The target is a bacterial diaminobutyrate--2-oxoglutarate transaminase, possibly just one domain of it. Its binding site is the charged face of a helix, together with a neighbouring strand and loop.

Target sequence: MAAGLATLRFIKEQELPERARLLGERLQHRLDALADRQDCIGDVRGLGLMVGVEIVDGREQPDRLGHIPASPRLAAQIQQECLKCGLILEVGGRHSSVIRFLPPLIITEEQVDEIIDRFSEAVQAAREALSC

The starting binder is an antibody Fv: VH: DVQLQESGPSLVKPSQTLSLTCSVTGDSITKNSWSWIRKFPGNRLEYMGYVRKNDRKFYNPSLKSRISITRDTSKNQYYLDLNSVTTEDTATYYCANRNKAYWGQGTLVTVSA VL: DIVLTQSPATLSVTPGNSVSLSCRASQSVTDELHWYQQKSHESPRLLIKYISERASGIPSRFSGSGSGTDFTLSINSVETEDFGMYFCQQHLNWPATFGGGTKLEIK

A model of the two together, with the target as the first chain:
Amino acid sequence: MAAGLATLRFIKEQELPERARLLGERLQHRLDALADRQDCIGDVRGLGLMVGVEIVDGREQPDRLGHIPASPRLAAQIQQECLKCGLILEVGGRHSSVIRFLPPLIITEEQVDEIIDRFSEAVQAAREALSC
Amino acid sequence: DVQLQESGPSLVKPSQTLSLTCSVTGDSITKNSWSWIRKFPGNRLEYMGYVRKNDRKFYNPSLKSRISITRDTSKNQYYLDLNSVTTEDTATYYCANRNKAYWGQGTLVTVSA
Amino acid sequence: DIVLTQSPATLSVTPGNSVSLSCRASQSVTDELHWYQQKSHESPRLLIKYISERASGIPSRFSGSGSGTDFTLSINSVETEDFGMYFCQQHLNWPATFGGGTKLEIK
């Protein structure tokens, strides 16, 4: 009981749900900025710090609903490049083309920025490796 | 090519809602993210917010309780609603795509009694 | 918010001369620093994206440089059509912000 109550007090005192929302918005906005220059970045979705990024084939035309085909090969390469720089991300989704970020609730703004910087470098390296 | 055109009232009374339309031609609005930017007297620019391709919205925190950006993909239009305006909201309002390679002509909106 | 400080506020120049406009960011914006031109009664026009990449249709007399927090827009041999306002802008961190602008005017 005492450990559970102390954990609840810590969560409330640190305002962790609101922190997660604000940091998630920061992460999503930084991914939008990356998408402005990398056409392989498709849909960005999130709830708090749970953020997913669909990797698409930027050379393909959108369909009638605005969807661009997934690129699972590029997603896998991006994950590999992330591992090389110490960033562990999950790849999933129906077509194995969604990269998922799930940073810890105590992450700082500086650490969010570092994650995105490494992810951005990994995307560029992956595109170069696959010549796409 | 892609062209953007703002439309709406040029005069709005204090406490009312400012509502503007951006009509986009030359491409589908589902292919891009779209923004509203305003320029105050004295040449200060403010990025108000944007709507993503997946219809998610990001608003400038200074406006978050007053601003709404929506879109109608069947008309290829997106909209700005700014609630509870004051004379400090007098500005030229621009629509633009998110990376701002394409801008509308701008529309001056005066907030006055 | 990231504050972008532009200097000088006003720059008077005789056509044919070259000028440099400064933009300083309150924190690093990486390469997400862009420049816009706005002439009287016109919409802003994208000049330079990502520090140094000229937008489509922009004359080669415009160039950008810098890194991190310190950025420069250079105009070699200013032409009469170049007079107007120049803004830097960052879109790295939300909210995106603009500098206060530099007015380029005829001397």
């Amino acid at each position: 009981m005492a450990a559970g109550l102390a954990t609840l007090r810590f969560i409330k005192e640190q305002e962790l749900p609101e922190r997660a929302r604000l940091l998630g918005e920061r992460l999503q906005h930084r991914l939008d900025a990356l998408a402005d220059r990398q056409d392989c970045i498709g849909d960005v979705r999130g709830l708090g710090l749970m953020v997913g990024v669909e990797i698409v084939d930027g050379r393909e035309q959108p369909d009638r609903l605005g969807h661009i085909p997934a690129s699972p090969r590029l997603a896998a390469q991006i994950q590999q490049e992330c591992l090389k720089c110490g960033l562990i991300l999950e790849v999933g989704g129906r077509h194995s083309s969604v990269i998922r970020f799930l940073p810890p609730l105590i992450i700082t703004e500086e650490q969010v920025d570092e994650i995105i910087d490494r992810f951005s470098e990994a995307v560029q390296a992956a595109r170069e490796a696959l010549s796409c | 090519d892609v062209q953007l055109q703002e439309s709406g009232p040029s005069l709005v009374k204090p406490s009312q809602t400012l509502s503007l339309t951006c009509s986009v031609t030359g491409d589908s609005i589902t292919k891009n993210s779209w923004s509203w930017i305003r320029k105050f007297p004295g040449n200060r620019l403010e990025y108000m917010g944007y709507v993503r391709k997946n219809d998610r919205k990001f608003y400038n925190p200074s406006l978050k309780s007053r601003i709404s950006i929506t879109r109608d993909t069947s008309k290829n239009q997106y909209y700005l609603d700014l609630n509870s305006v004051t004379t400090e909201d007098t500005a030229t309002y621009y629509c633009a795509n998110r990376n701002k390679a394409y801008w509308g002509q701008g529309t001056l909106v005066t907030v006055s009694a | 918010d990231i504050v972008l400080t532009q200097s000088p506020a006003t720059l008077s120049v005789t056509p044919g001369n070259s000028v440099s406009l400064s933009c300083r960011a309150s924190q690093s914006v990486t390469d997400e620093l862009h420049w816009y031109q706005q002439k009287s009664h016109e919409s802003p026009r994208l000049l330079i994206k990502y520090i140094s990449e000229r937008a489509s249709g922009i004359p080669s007399r415009f160039s950008g440089s810098g890194s991190g927090t310190d950025f420069t827009l250079s105009i070699n041999s200013v032409e009469t059509e170049d007079f107007g306002m120049y803004f830097c802008q960052q879109h790295l961190n939300w909210p995106a912000t603009f500098g206060g602008g530099t007015k380029l005017e005829i001397k």

Numbering runs sequentially along each chain and follows no antibody scheme. Binder residues carry a VH or VL label, and all others belong to the target. The helix presents E25, R26, Q28, H29, R30, D32, A33, D36 and R37, with D113 on another helix nearby. The strand runs from G42 to R45, and the loop includes P62, L65 and G66. Every structure and binding effect here is inferred by computation, not observed in an experiment.

## Round 1: VH Y50S, VH R52N and VL E32G

VH Y50 lies against H29 and D32 and hydrogen-bonds to both. VH R52 forms a salt bridge with D32 and a hydrogen bond to the V44 backbone, while VL E32 grazes A33 and R37. With all three swapped, computed binding goes down sharply, and the starting design remains the working design.

No reliable pose emerges, so the new contacts are unknown. Disturbing two partners of D32 at once may be too much, but no single swap can be blamed.

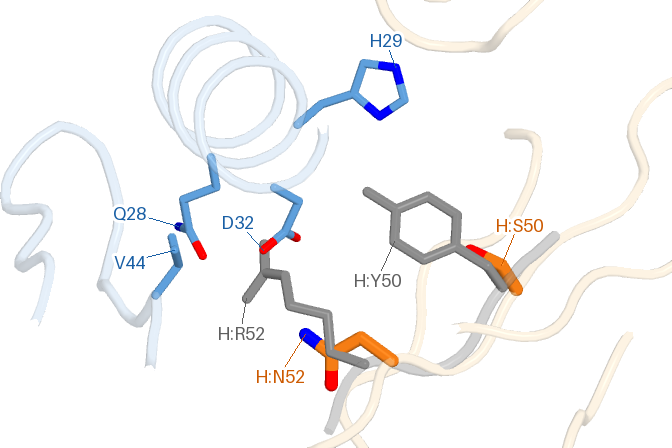
VH R52N and VH Y50S are shown near Q28, H29, D32 and V44, with old side chains gray, new ones orange and target residues blue. Each close-up shows one of several predicted models, with close polar atoms joined by dashes; the text goes by what most predictions agree on, which may be fewer bonds.

## Round 2: VH T30R and VH R56V

VH T30 has no stable contact, whereas VH R56 hydrogen-bonds to Q28 and the G46 backbone. The variant is a better predicted binder and becomes the working design.

VH R30 reaches L65 in the target loop, and VH V56 only brushes Q28. The old hydrogen bonds appear dispensable, perhaps because exposed polar groups bond nearly as well to water. Either swap could supply the gain.

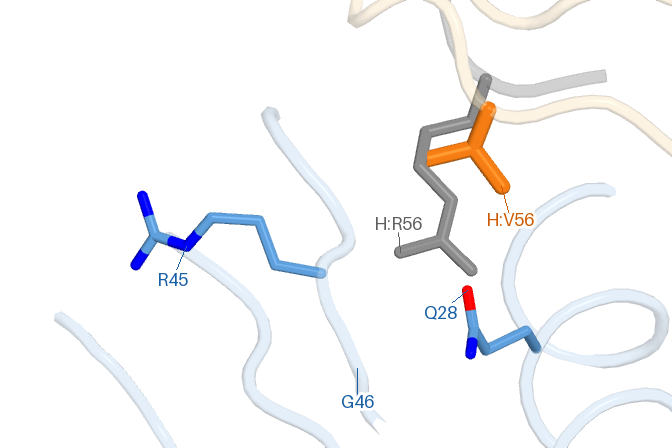
VH R56V is shown with Q28, R45 and G46.

## Round 3: VH K53R

VH K53 holds no lasting contact with the target. Replacing it with arginine leaves computed binding about level, so the lysine stays.

The arginine skims I41, G42, D43, G66 and I68. Such glancing contacts probably offer little in return for restraining a flexible side chain.

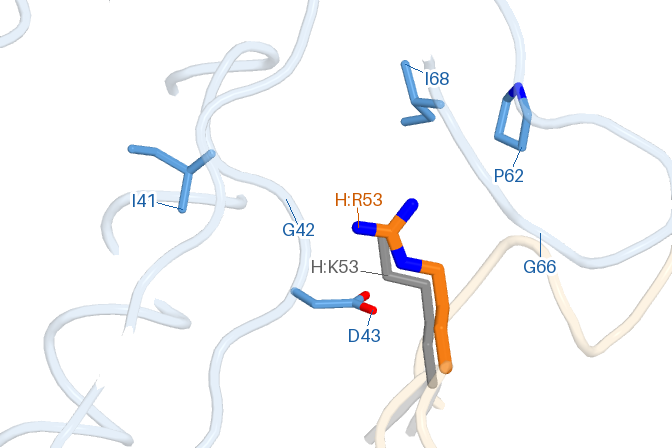
VH K53R is shown with I41, G42, D43, P62, G66 and I68.

## Round 4: VL N93Y

VL N93, in CDR-L3, sits just within reach of R26, H29 and R30. The tyrosine version comes out ahead in the prediction and is carried forward.

VL Y93 rests against R26, R30 and D113. An aromatic ring suits arginine neighbours, offering a broad face to their long chains and flat charged tips. That added packing is the likely source of the gain, which belongs to this swap alone.

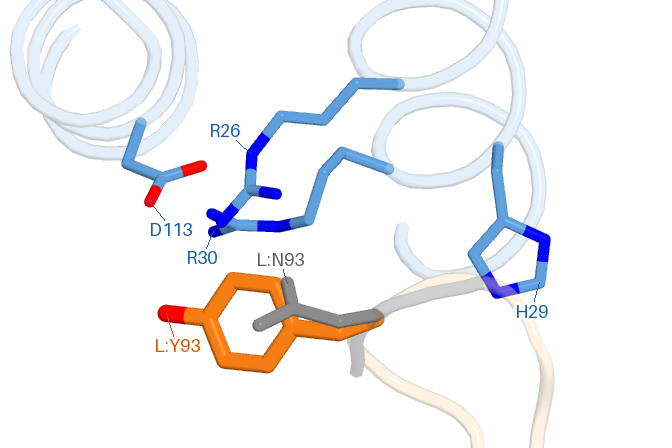
VL N93Y is shown with R26, H29, R30 and D113.

## Round 5: VH F58L and VL Y50W

VH F58 covers E25, Q28 and H29, and VL Y50 leans on R37. Together, the swaps underperform in silico, and neither is kept.

VH L58 touches the same residues and VL W50 adds D36, but a salt bridge between VL E32 and R37 disappears. The bulkier tryptophan may disturb that pairing, or leucine may cover the helix less well than a ring.

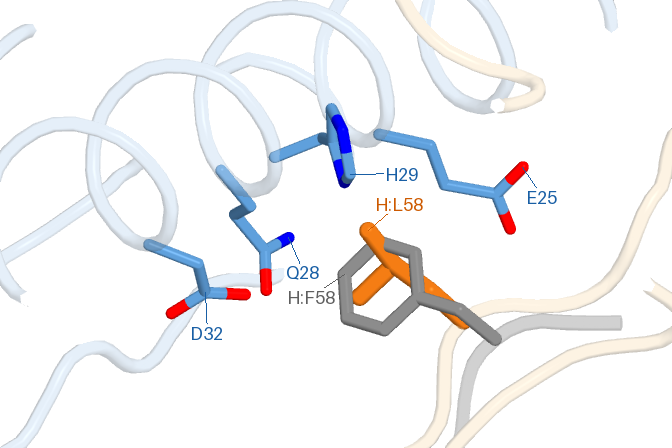
VH F58L is shown with E25, Q28, H29 and D32.

## Round 6: VH N54A, VH N99K and VL H91N

VH N54 touches R45 and hydrogen-bonds to the V44 backbone. VH N99 has no regular partner, and VL H91 bonds to H29 through its own backbone. This combination is more likely to bind, by the model, and all three swaps enter the working design.

VH A54 makes no consistent contact, VH K99 settles against D36, and VL N91 retains the backbone bond. Elsewhere, VH K31 meets G66, VH K53 bonds to the G42 backbone, and VL W94 reaches E25. Lysine beside an aspartate is chemically sensible, but the scattered gains suggest a wider resettling that cannot be credited to one swap.

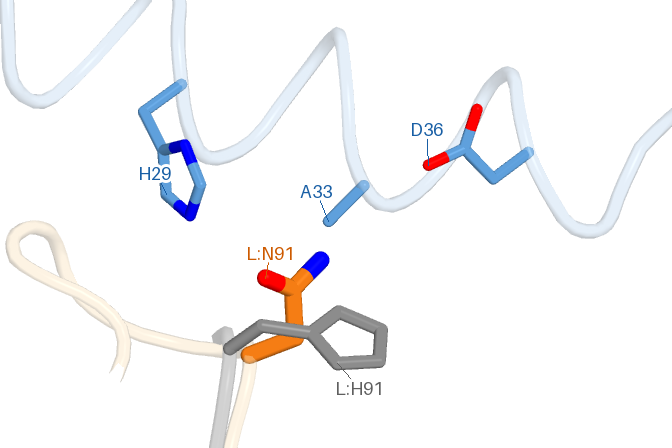
VL H91N is shown with H29, A33 and D36.

## Round 7: VH K31S and VL Y50L

VH K31 lies against G66, and VL Y50 against R37. The prediction hardly moves with these swaps, and the working design stands.

VH S31 lets go of the loop, VL L50 still meets R37, and VH R98 gains a salt bridge with D32. Neither the loop contact nor the ring seems essential, although a loss and a gain could be cancelling.

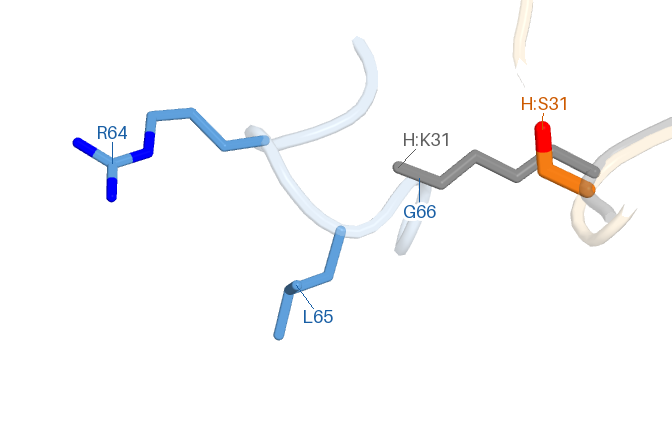
VH K31S is shown with R64, L65 and G66.

## Round 8: VH K31G and VH K99Y

The starting contacts here are VH K31 with G66 and VH K99 with D36. The result is a poorer predicted binder, which is set aside.

VH G31 loses the loop, while VH Y99 still touches D36, now joined by VH R98. Hydrogen bonds from VH K53 to the G42 backbone and from VH R98 to the D32 backbone vanish. Since serine was tolerated at VH 31 in round 7, losing the positive charge beside D36 is a plausible cause, though glycine could also loosen CDR-H1.

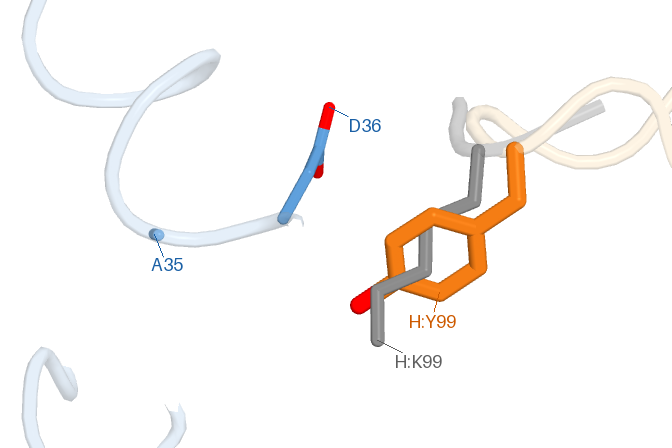
VH K99Y is shown with A35 and D36.

## Round 9: VL N91Y and VL Y93M

VL N91 makes its backbone bond to H29, and VL Y93 spans R26, R30 and D113. The pair comes out behind in the prediction, so both residues stay as they were.

VL Y91 keeps the bond and presses on H29 and A33, but VL M93 reaches only R26. VH Y50 no longer packs with H29, and VL E32 loses its salt bridge to R37, although VH R98 gains one to D32. Crowding at VL 91 and thinner coverage at VL 93 may both contribute.

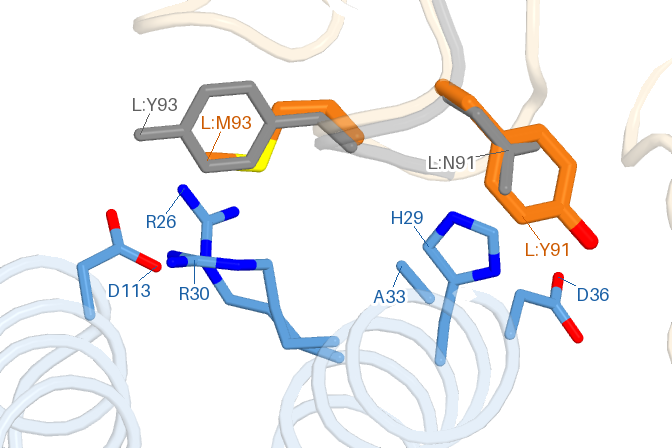
VL Y93M and VL N91Y are shown with R26, H29, R30, A33, D36 and D113.

## Round 10: VH K53R

This swap returns in a new setting, with VH K53 now hydrogen-bonded to the G42 backbone. In silico, the variant performs much like the working design and is not adopted.

Arginine makes the same bond. Both side chains can donate to a backbone carbonyl, which probably makes them interchangeable here.

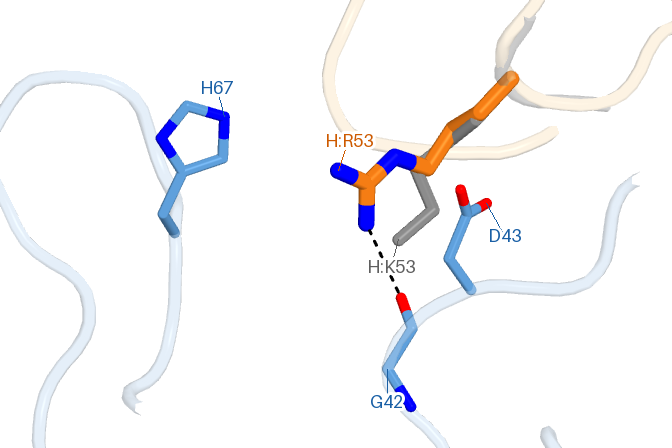
VH K53R is shown with G42, D43 and H67.

## Round 11: VL Y50D, VL N91A and VL Y93K

VL Y50 contacts R37, VL N91 bonds to H29, and VL Y93 lies across R26, R30 and D113. By the model, this variant is far less likely to bind, and it is dropped.

The complex cannot be placed with confidence, leaving no contacts to interpret. Lysine at VL 93 would bring positive charge toward R26 and R30, and two packing rings are removed at once. Either could matter, as could the alanine.

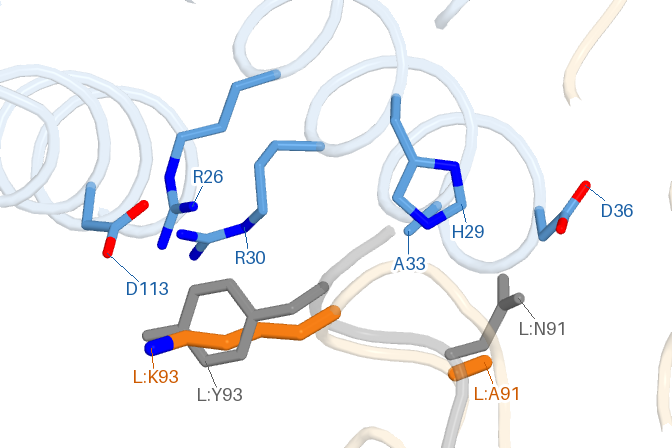
VL Y93K and VL N91A are shown with R26, H29, R30, A33, D36 and D113.

## Round 12: VL Y93W

Only VL Y93 changes, the ring that meets R26, R30 and D113. With tryptophan there, computed binding goes down, and tyrosine is retained.

VL W93 touches the same residues, but its neighbour VL W94 loses E25. The larger ring may nudge CDR-L3 out of position, and it lacks a hydroxyl to offer D113. Being aromatic is apparently not enough.

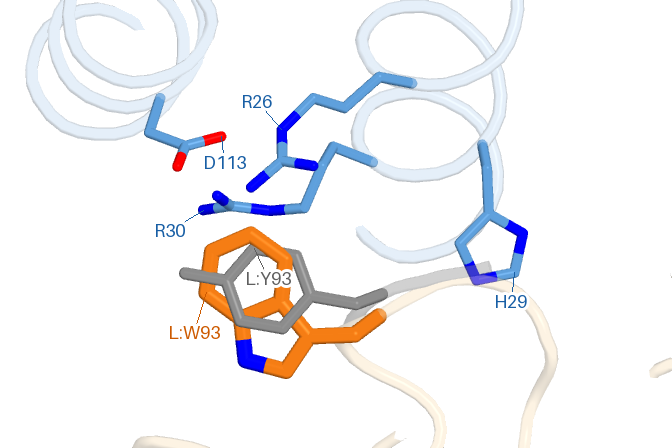
VL Y93W is shown with R26, H29, R30 and D113.

## Round 13: VH K31R

VH K31 rests on the target loop at G66. Arginine makes no real difference to predicted binding, and the working design is unchanged.

VH R31 keeps that contact. Glycine offers no side chain to pair with, so there is probably little to distinguish these two long, basic residues.

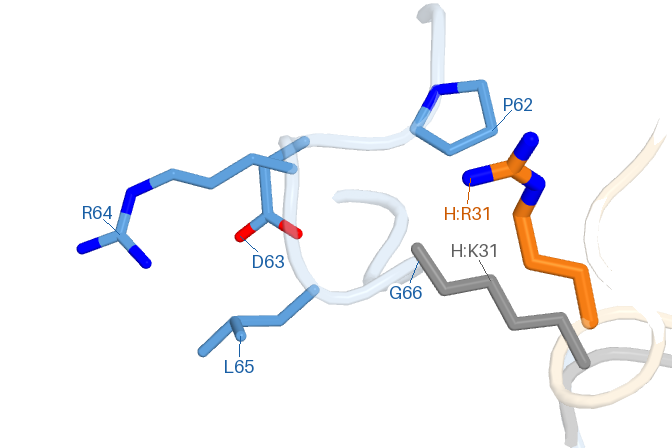
VH K31R is shown with P62, D63, R64, L65 and G66.

## Round 14: VH R52N

VH R52 forms a salt bridge with D32, lies against D32 and V44, and hydrogen-bonds to Q28 and the V44 backbone. The asparagine variant outperforms the working design in silico and replaces it.

VH N52 hydrogen-bonds to D32 and the V44 backbone while staying snug against D32. VH R30 gains a salt bridge with D43, despite also nearing the like-charged R45, and VH K31 reaches P62. VH K53 loses its bond to G42. The shorter side chain may let the heavy chain seat better along the strand. This swap was also part of round 1, which points to the other two swaps in that loss, although the background has since changed.

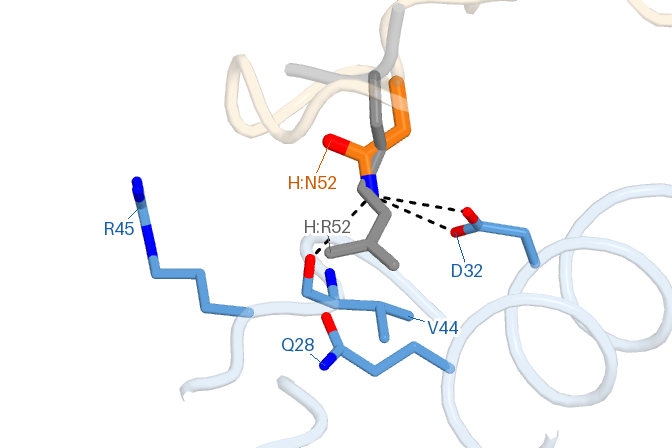
VH R52N is shown with Q28, D32, V44 and R45.

## What this target wants

The round 14 design is the best overall, with a confidently modelled interface and much better predicted binding than the start. It carries VH T30R, R52N, N54A, R56V and N99K, plus VL H91N and N93Y.

Its sequence: VH: DVQLQESGPSLVKPSQTLSLTCSVTGDSIRKNSWSWIRKFPGNRLEYMGYVNKADVKFYNPSLKSRISITRDTSKNQYYLDLNSVTTEDTATYYCANRKKAYWGQGTLVTVSA VL: DIVLTQSPATLSVTPGNSVSLSCRASQSVTDELHWYQQKSHESPRLLIKYISERASGIPSRFSGSGSGTDFTLSINSVETEDFGMYFCQQNLYWPATFGGGTKLEIK

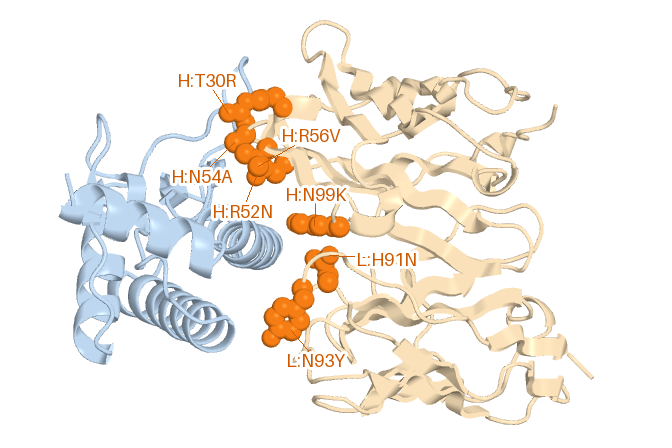
The whole final complex is shown with the target pale blue, the binder pale orange and side chains that differ from the start as orange spheres.

The predictions favor rings along the helix: VH Y50, VH F58 and VL W94 around H29, and VL Y93 against R26 and R30, with a hydrogen bond to D113. At D32, they favor a compact hydrogen-bonding residue, VH N52, over arginine. The single swaps to VL Y93 and VH N52 give the clearest evidence.

The preferred model also matches charges, with VH R98 and VH K99 at D36, VH R30 at D43, and VL D31 and VL E32 at R37, though none is tested alone. Small residues fit at VH 54 and VH 56, and lysine or arginine serves at VH 31 and VH 53.

The predictions argue against tryptophan at VL 93. More tentatively, since these swaps come in groups, they discourage methionine or lysine there, a bulky ring at VL 91, tyrosine at VH 99, shrinking VH Y50 or VH F58, and disrupting the salt bridge between VL E32 and R37.